Q: What surface does the binder cover, and what are the starting sequences?

A: It covers the N-terminal tip and first helix of an ArsR family transcriptional regulator from Rhodospirillales, along with a nearby loop. All structures and binding changes here are computational predictions, not experimental observations.

The target is: MTKAADWMKEHIRLAILETIDQDPGHSCNHVIIAHALERGRAISLTDEQVKEHLEWLAGRDLVMTEQVGRYRIARLTEDGERAARGLKVVEGIARPDPRD

The starting minibinder is: SPSKEEVRKRMEKAGKKFKKKYKDQVDPENVDEILEAALEGDFDTFQKALLKFAAGRPGPGLFKSRSLVRKIMKLAVEDPEDFFEFLEELLAL

Computed backbone of the complex, before any changes:
């Protein structure tokens, strides 16, 4: 895996956190996340790829996950909210552009 | 630090190998545009050419990020072989 592929994953993880943060309850299932990434950011991920990133984020305590039927639901933790907003630096996650 | 001509020679060697290997999957003019923009430091042209290359593949919206594209453009100049390996990974998606 190349350096650039790692950089892409870092930006995908930030995009996922930002997507969940935009939900009023800071909670979102993996299907809605995939749709929001595609429609809002032109990032096309499969449902399985989204779930894989959610597991990575959960392993770093940035989200809490729950399985409800076929849906994986992710909810931001306090650290996840900070990372999404650029208030916490986390290795493996890109920082938001402060001029956006 | 290598001269601009040394960088160009290295890029062209790696690019020629890449274009030959993937001739049925890539537009060689698109690859040439990417390399020339990187060599000239032309960010806007590089970004547009990279988006064109990635069109129809997962994740092209990532290349709208200025910070990501700047890193990739720097990689193209500093390590063209690793850059083309990345382009190969994009083609595999």
């Amino acid at each position: 895996m190349t350096k650039a592929a790692d950089w892409m994953k870092e930006h995908i993880r930030l995009a996922i956190l930002e997507t969940i943060d935009q939900d009023p309850g800071h909670s979102c299932n993996h299907v809605i996340i995939a749709h929001a990434l595609e429609r809002g950011r032109a990032i096309s991920l499969t449902d399985e790829q989204v779930k894989e990133h959610l597991e990575w984020l959960a392993g770093r305590d940035l989200v809490m996950t729950e399985q409800v039927g076929r849906y994986r639901i992710a909810r931001l933790t306090e650290d996840g909210e900070r990372a999404a907003r650029g208030l916490k630096v986390v290795e493996g996650i890109a920082r938001p552009d402060p001029r956006d | 630090s290598p001269s601009k001509e040394e960088v160009r020679k290295r890029m062209e060697k790696a690019g020629k190998k890449f274009k030959k290997k993937y001739k049925d999957q890539v537009d060689p003019e698109n690859v040439d545009e990417i390399l020339e923009a990187a060599l000239e430091g032309d960010f806007d042209t590089f970004q547009k050419a990279l988006l064109k290359f990635a069109a129809g593949r997962p994740g092209p919206g990532l290349f709208k990020s200025r910070s990501l594209v700047r890193k990739i453009m720097k990689l193209a100049v500093e390590d063209p072989e690793d850059f083309f390996e990345f382009l190969e990974e994009l083609l595999a998606l």

The binder's Leu62 lies against the target's Met8, His11, Ile12 and Ile43, and its Phe63, Phe86 and Leu90 also meet Met8. Binder residues Leu68, Lys71 and Ile72 cover the target's Trp7. Each trial mutates the incumbent, the best design so far.

Q: What happens with Leu75 to Phe, in the binder's fifth helix?

A: Predicted affinity is essentially unchanged. Leu75 only grazes the target's Ala4, whereas the larger ring rests on Ala4 and Trp7. The binder's Ser67 also loses its hydrogen bond to the target's His11, which may offset the added packing. Leucine stays.

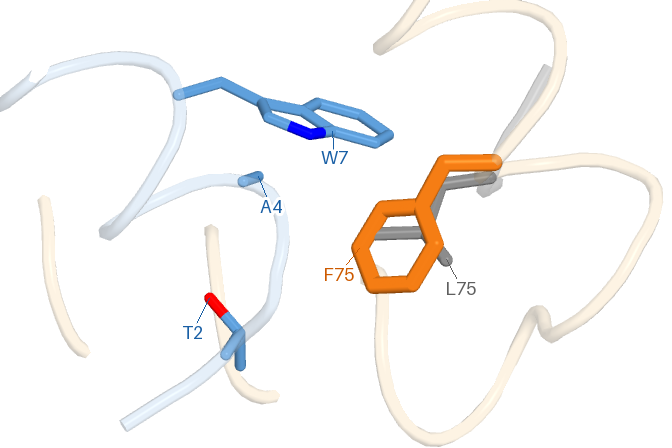
Leu75 to Phe is shown near the target's Thr2, Ala4 and Trp7, with the old side chain gray, the new one orange and target residues blue. Dashes in these pictures mark polar contacts in a single prediction; the text follows the consensus of the predictions, so the two can differ.

Q: And Phe86 to Arg, in the sixth helix?

A: That is a large predicted loss. Phe86 sits against the target's Thr2, Ala4 and Met8, and with arginine the complex cannot be modelled reliably. A charge is plausibly unwelcome on this mostly nonpolar patch, so the mutation is dropped.

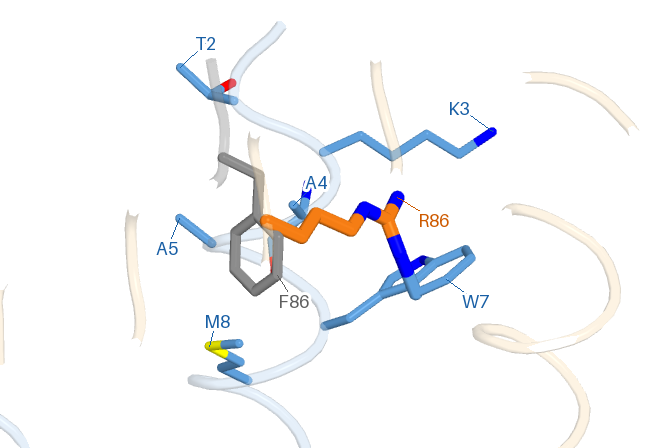
Phe86 to Arg is shown with the target's Thr2, Lys3, Ala4, Ala5, Trp7 and Met8.

Q: What does Gly15 to Ala do in the first helix?

A: It is computed to be neutral. Alanine generally suits a helix better than glycine, but neither keeps a contact with the target here. The incumbent stands.

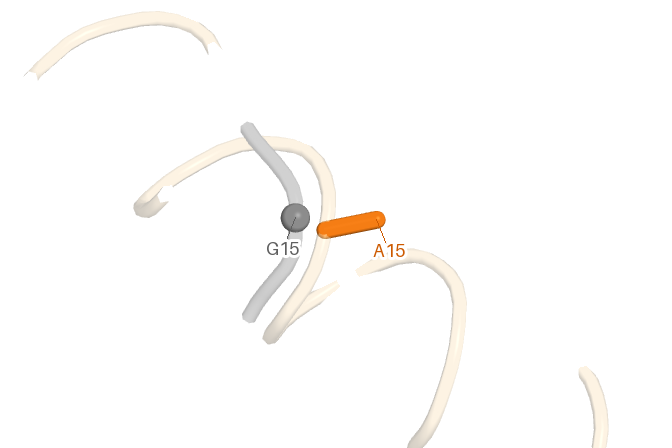
Gly15 to Ala is shown, with no target residue close enough to draw.

Q: How does Gly61 to Arg fare, in the fourth helix?

A: It is predicted to destabilize the complex. The backbone of Gly61 hydrogen-bonds to that of the target's Ala42, while the arginine variant has no dependable bound arrangement. Such a close approach may leave little room for a long side chain, particularly a positive one near the target's Arg41. Glycine is kept.

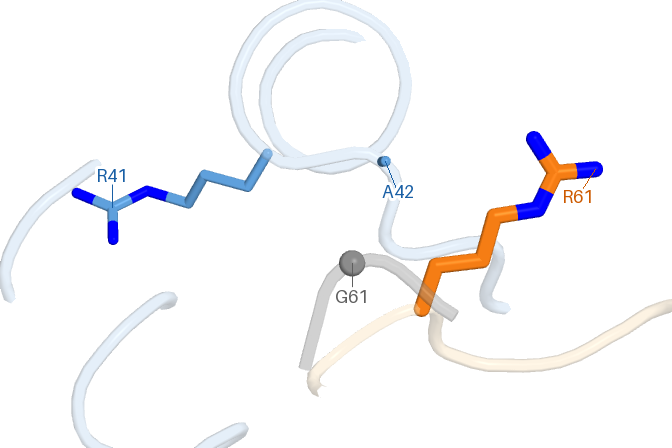
Gly61 to Arg is shown beside the target's Arg41 and Ala42.

Q: What about Pro60 to His, in the same helix?

A: It brings a large predicted gain. Proline hardly reaches the target's Ala42, but histidine packs against it. The flat ring probably covers that small side chain better, although so modest a contact may not explain the whole effect. The His60 design becomes the incumbent.

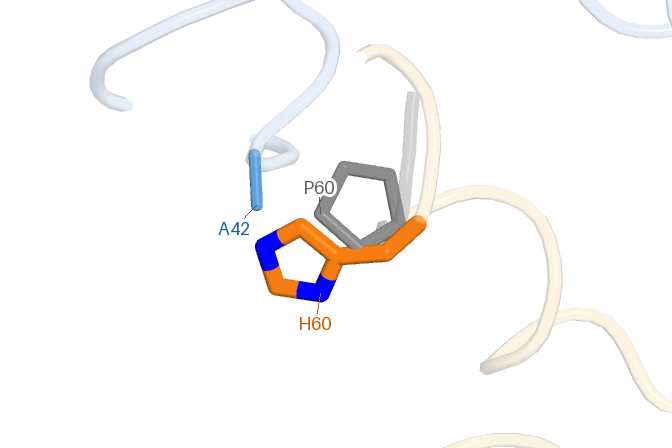
Pro60 to His is shown next to the target's Ala42.

Q: With His60 in place, what comes of Phe86 to Ser?

A: There is no appreciable predicted change. Serine trades the ring's packing on the target's Thr2, Ala4 and Met8 for a hydrogen bond to Thr2. Elsewhere in the binder, Pro58 settles against the target's Ser44, Glu89 loses its hydrogen bond to the Thr2 backbone, and Leu90 leaves Met8. The new contacts may compensate for the lost ones, but Phe86 remains.

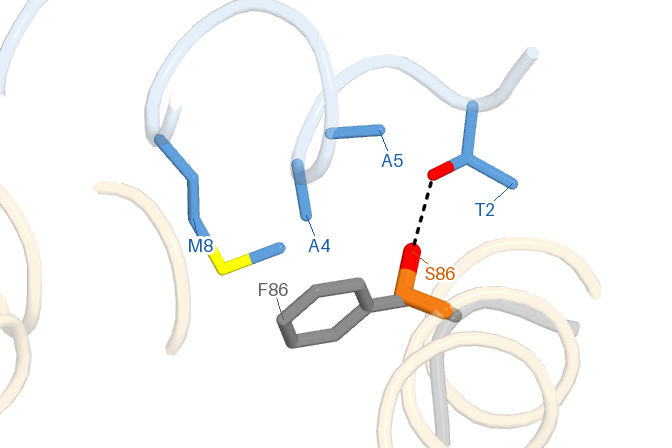
Phe86 to Ser is shown with the target's Thr2, Ala4, Ala5 and Met8.

Q: And Phe86 to Val?

A: Predicted affinity is far lower. Of the ring's partners on the target, valine retains only Ala4. The binder's Glu89 loses packing and a hydrogen bond with Thr2, and Leu90 leaves Met8, though Pro58 gains a backbone hydrogen bond to the target's Ser44.

Since serine is tolerated, smaller size alone cannot be the cause. Valine perhaps fails to supply either the ring's coverage or serine's hydrogen bond. It is not adopted.

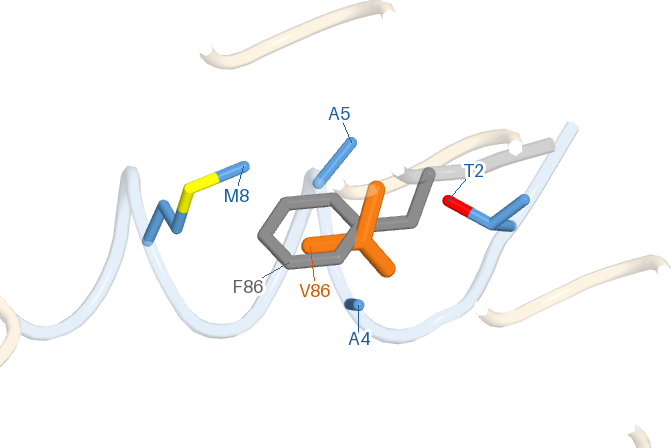
Phe86 to Val is shown with the target's Thr2, Ala4, Ala5 and Met8.

Q: What is the result of Ser65 to Lys, in the loop before the fifth helix?

A: The mutation is computed to be favorable. Serine hydrogen-bonds to the target's His11, while lysine lies along His11 and reaches Asp100 in the target's acidic tail, despite coming near the like-charged Arg41.

Its binder neighbors adjust too. Arg66 forms a backbone hydrogen bond to Asp100, Arg70 makes a salt bridge with the target's Asp97, and Ser67 swaps hydrogen bonds to Asp97 for packing. Farther off, Glu89 loses its bond to the Thr2 backbone. Better engagement of the tail probably outweighs the costs, and Lys65 joins the incumbent.

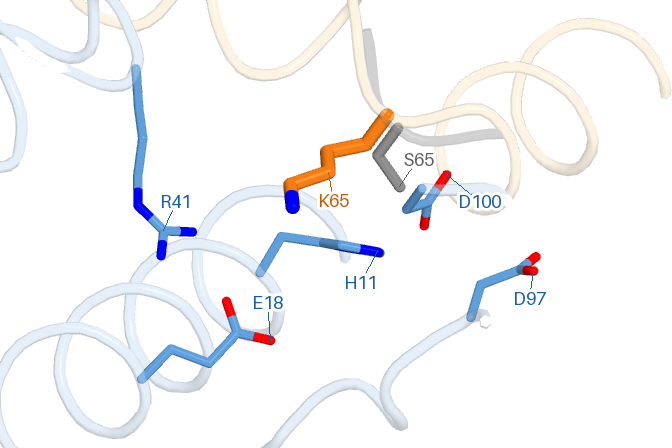
Ser65 to Lys is shown among the target's His11, Glu18, Arg41, Asp97 and Asp100.

Q: How does Leu68 to Phe turn out, in the fifth helix?

A: It is predicted to destabilize the complex greatly. Leucine packs on the target's Trp7 and His11, and phenylalanine adds Met8. The binder's His60 and Ile72 also pick up contacts with Ala42 and Ala4, respectively, but Phe63 comes off Met8 and Glu89 no longer packs on Thr2. The bulkier ring may crowd an already well-fitted site, so touching more residues need not help. Leu68 is retained.

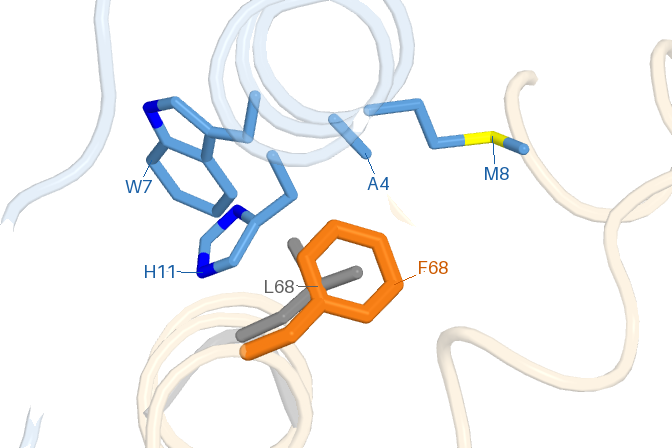
Leu68 to Phe is shown against the target's Ala4, Trp7, Met8 and His11.

Q: What does Gly59 to Leu do, in the loop before the fourth helix?

A: Predicted affinity is higher. Glycine merely brushes the target's Met8, Ala42, Ile43 and Ser44, whereas leucine packs against Met8 and Ile12. The binder's Pro58 also gains a backbone hydrogen bond to Ser44, and His60 packs on Ala42. Leucine seems to fill vacant hydrophobic space, and it is carried forward.

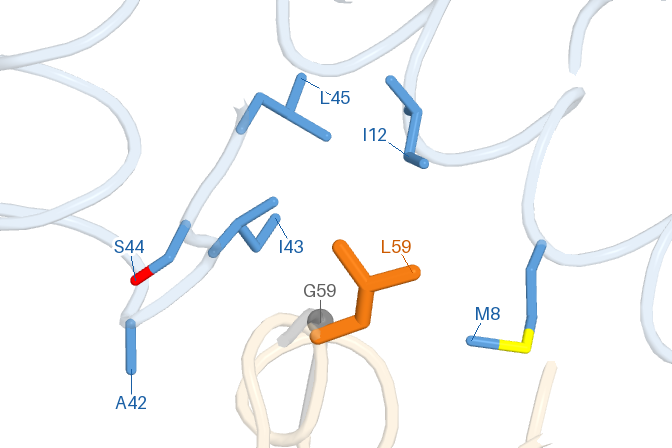
Gly59 to Leu is shown with the target's Met8, Ile12, Ala42, Ile43, Ser44 and Leu45.

Q: And Pro58 to Leu, in that loop?

A: The result is a predicted loss. Leucine preserves the backbone hydrogen bond to the target's Ser44 and adds packing on it, so the contacts do not explain the decline. Proline's rigidity may help hold the loop in shape. Pro58 stays.

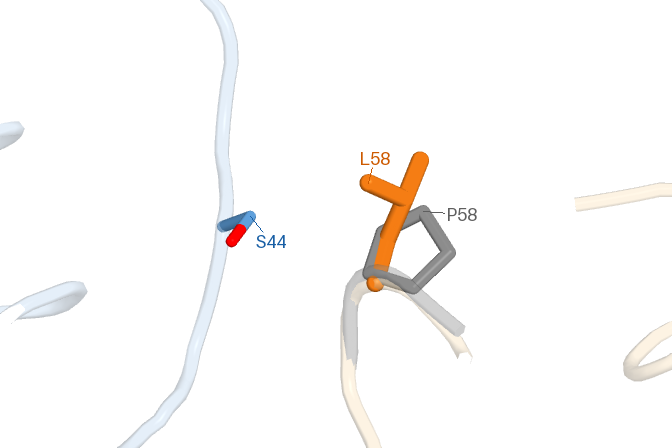
Pro58 to Leu is shown beside the target's Ser44.

Q: What follows from Asp24 to Glu, in the loop after the first helix?

A: Predicted affinity stays about level. The side chain lengthens and keeps its charge, with no lasting target contact in either form. The incumbent is unchanged.

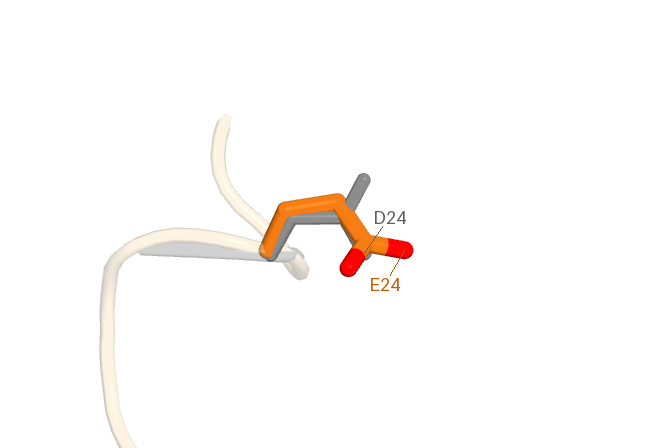
Asp24 to Glu is shown, with no target residue within drawing range.

Q: What about Leu51 to Lys, in the third helix?

A: The computed effect is negligible. Neither residue engages the target steadily, and although the binder's Leu68 gains packing on the target's Met8, no clear benefit follows. Leu51 is kept.

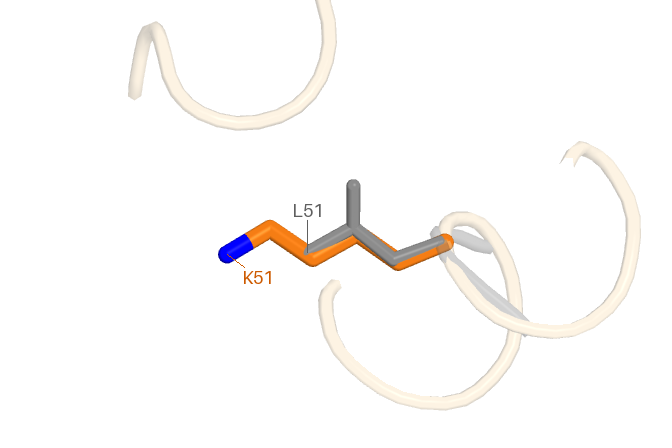
Leu51 to Lys is shown, with no target residue near enough to appear.

Q: How does Lys16 to Glu fare, in the first helix?

A: It gives neither a predicted gain nor a loss. The charge reverses at a position without a stable target contact. The binder's Ser67 loses a backbone hydrogen bond to the target's Asp100, apparently at little cost. Lysine remains.

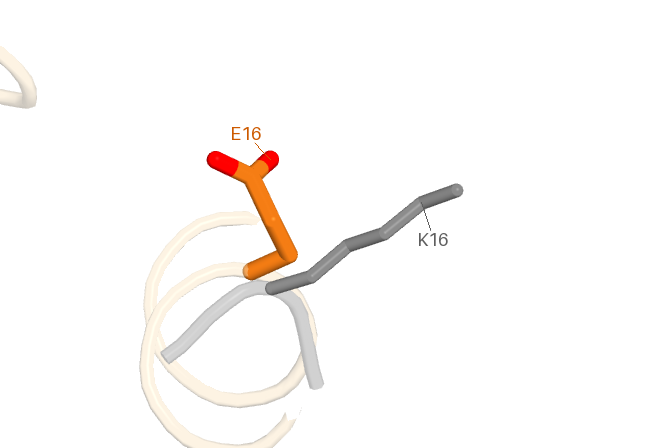
Lys16 to Glu is shown, with no target residue close enough to include.

Q: And Ala92 to Glu, in the sixth helix?

A: The complex is predicted to be about as stable as before. Neither side chain holds on to the target, so the new charge presumably finds no partner there. The mutation is set aside.

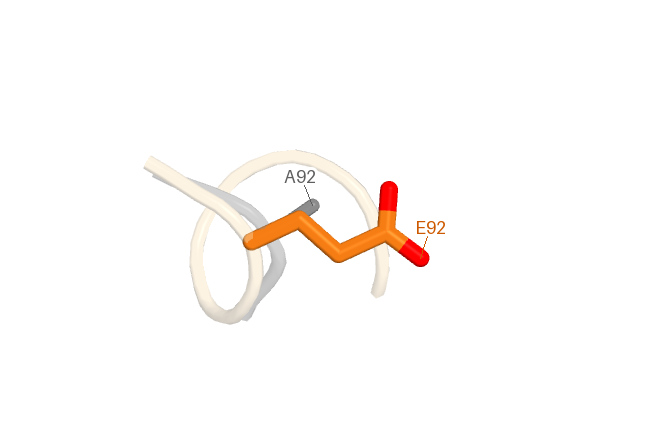
Ala92 to Glu is shown, with no target residue near enough to draw.

Q: What does Pro28 to Glu do, in the second helix?

A: It is computed to make little difference. A flexible acid replaces a rigid ring, but neither has a persistent target contact. Pro28 is left in place.

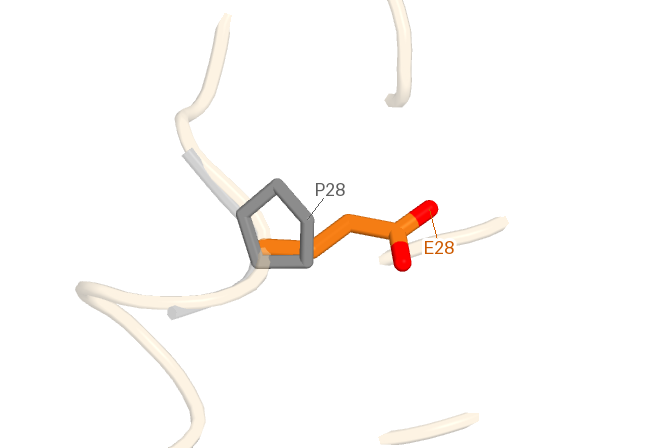
Pro28 to Glu is shown, with no target residue close enough to display.

Q: Which design is best overall?

A: It combines Pro60 to His, Ser65 to Lys and Gly59 to Leu. Its predicted affinity is far higher than the starting design's, and its interface is modelled with confidence.

Its sequence is: SPSKEEVRKRMEKAGKKFKKKYKDQVDPENVDEILEAALEGDFDTFQKALLKFAAGRPLHGLFKKRSLVRKIMKLAVEDPEDFFEFLEELLAL

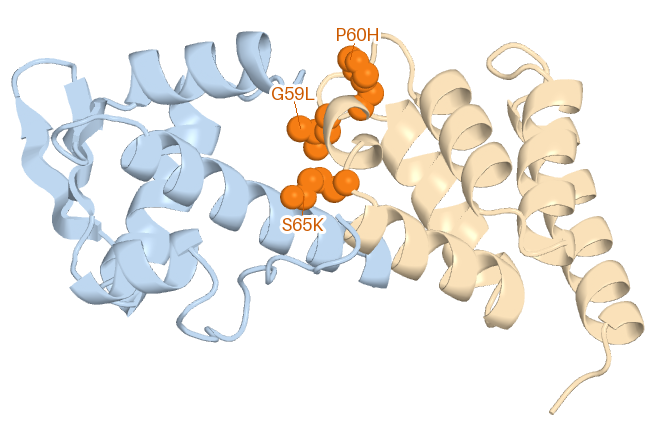
The whole final complex is shown with the target pale blue, the binder pale orange and the side chains that differ from the start as orange spheres.

Q: What does this target want from a binder?

A: The predictions favor close-fitting hydrophobic cover for the target's first helix. The binder's Leu59, Leu62, Phe63, Phe86 and Leu90 surround Met8, while Leu68, Lys71, Ile72 and Leu75 lie on Trp7, and Glu89 hydrogen-bonds to Thr2.

Along the target's Ala42 to Ser44 loop, they favor Pro58 and Gly61, which make backbone hydrogen bonds, with histidine at binder position 60 against Ala42. Positive side chains appear to suit the target's acidic tail, with the binder's Lys65 on Asp100 and Arg70 paired with Asp97.

In the binder, the predictions argue against leucine at 58, arginine at 61, phenylalanine at 68, and arginine or valine at 86, although serine is tolerated there. The mutations tried away from the interface offer no clear predicted gain.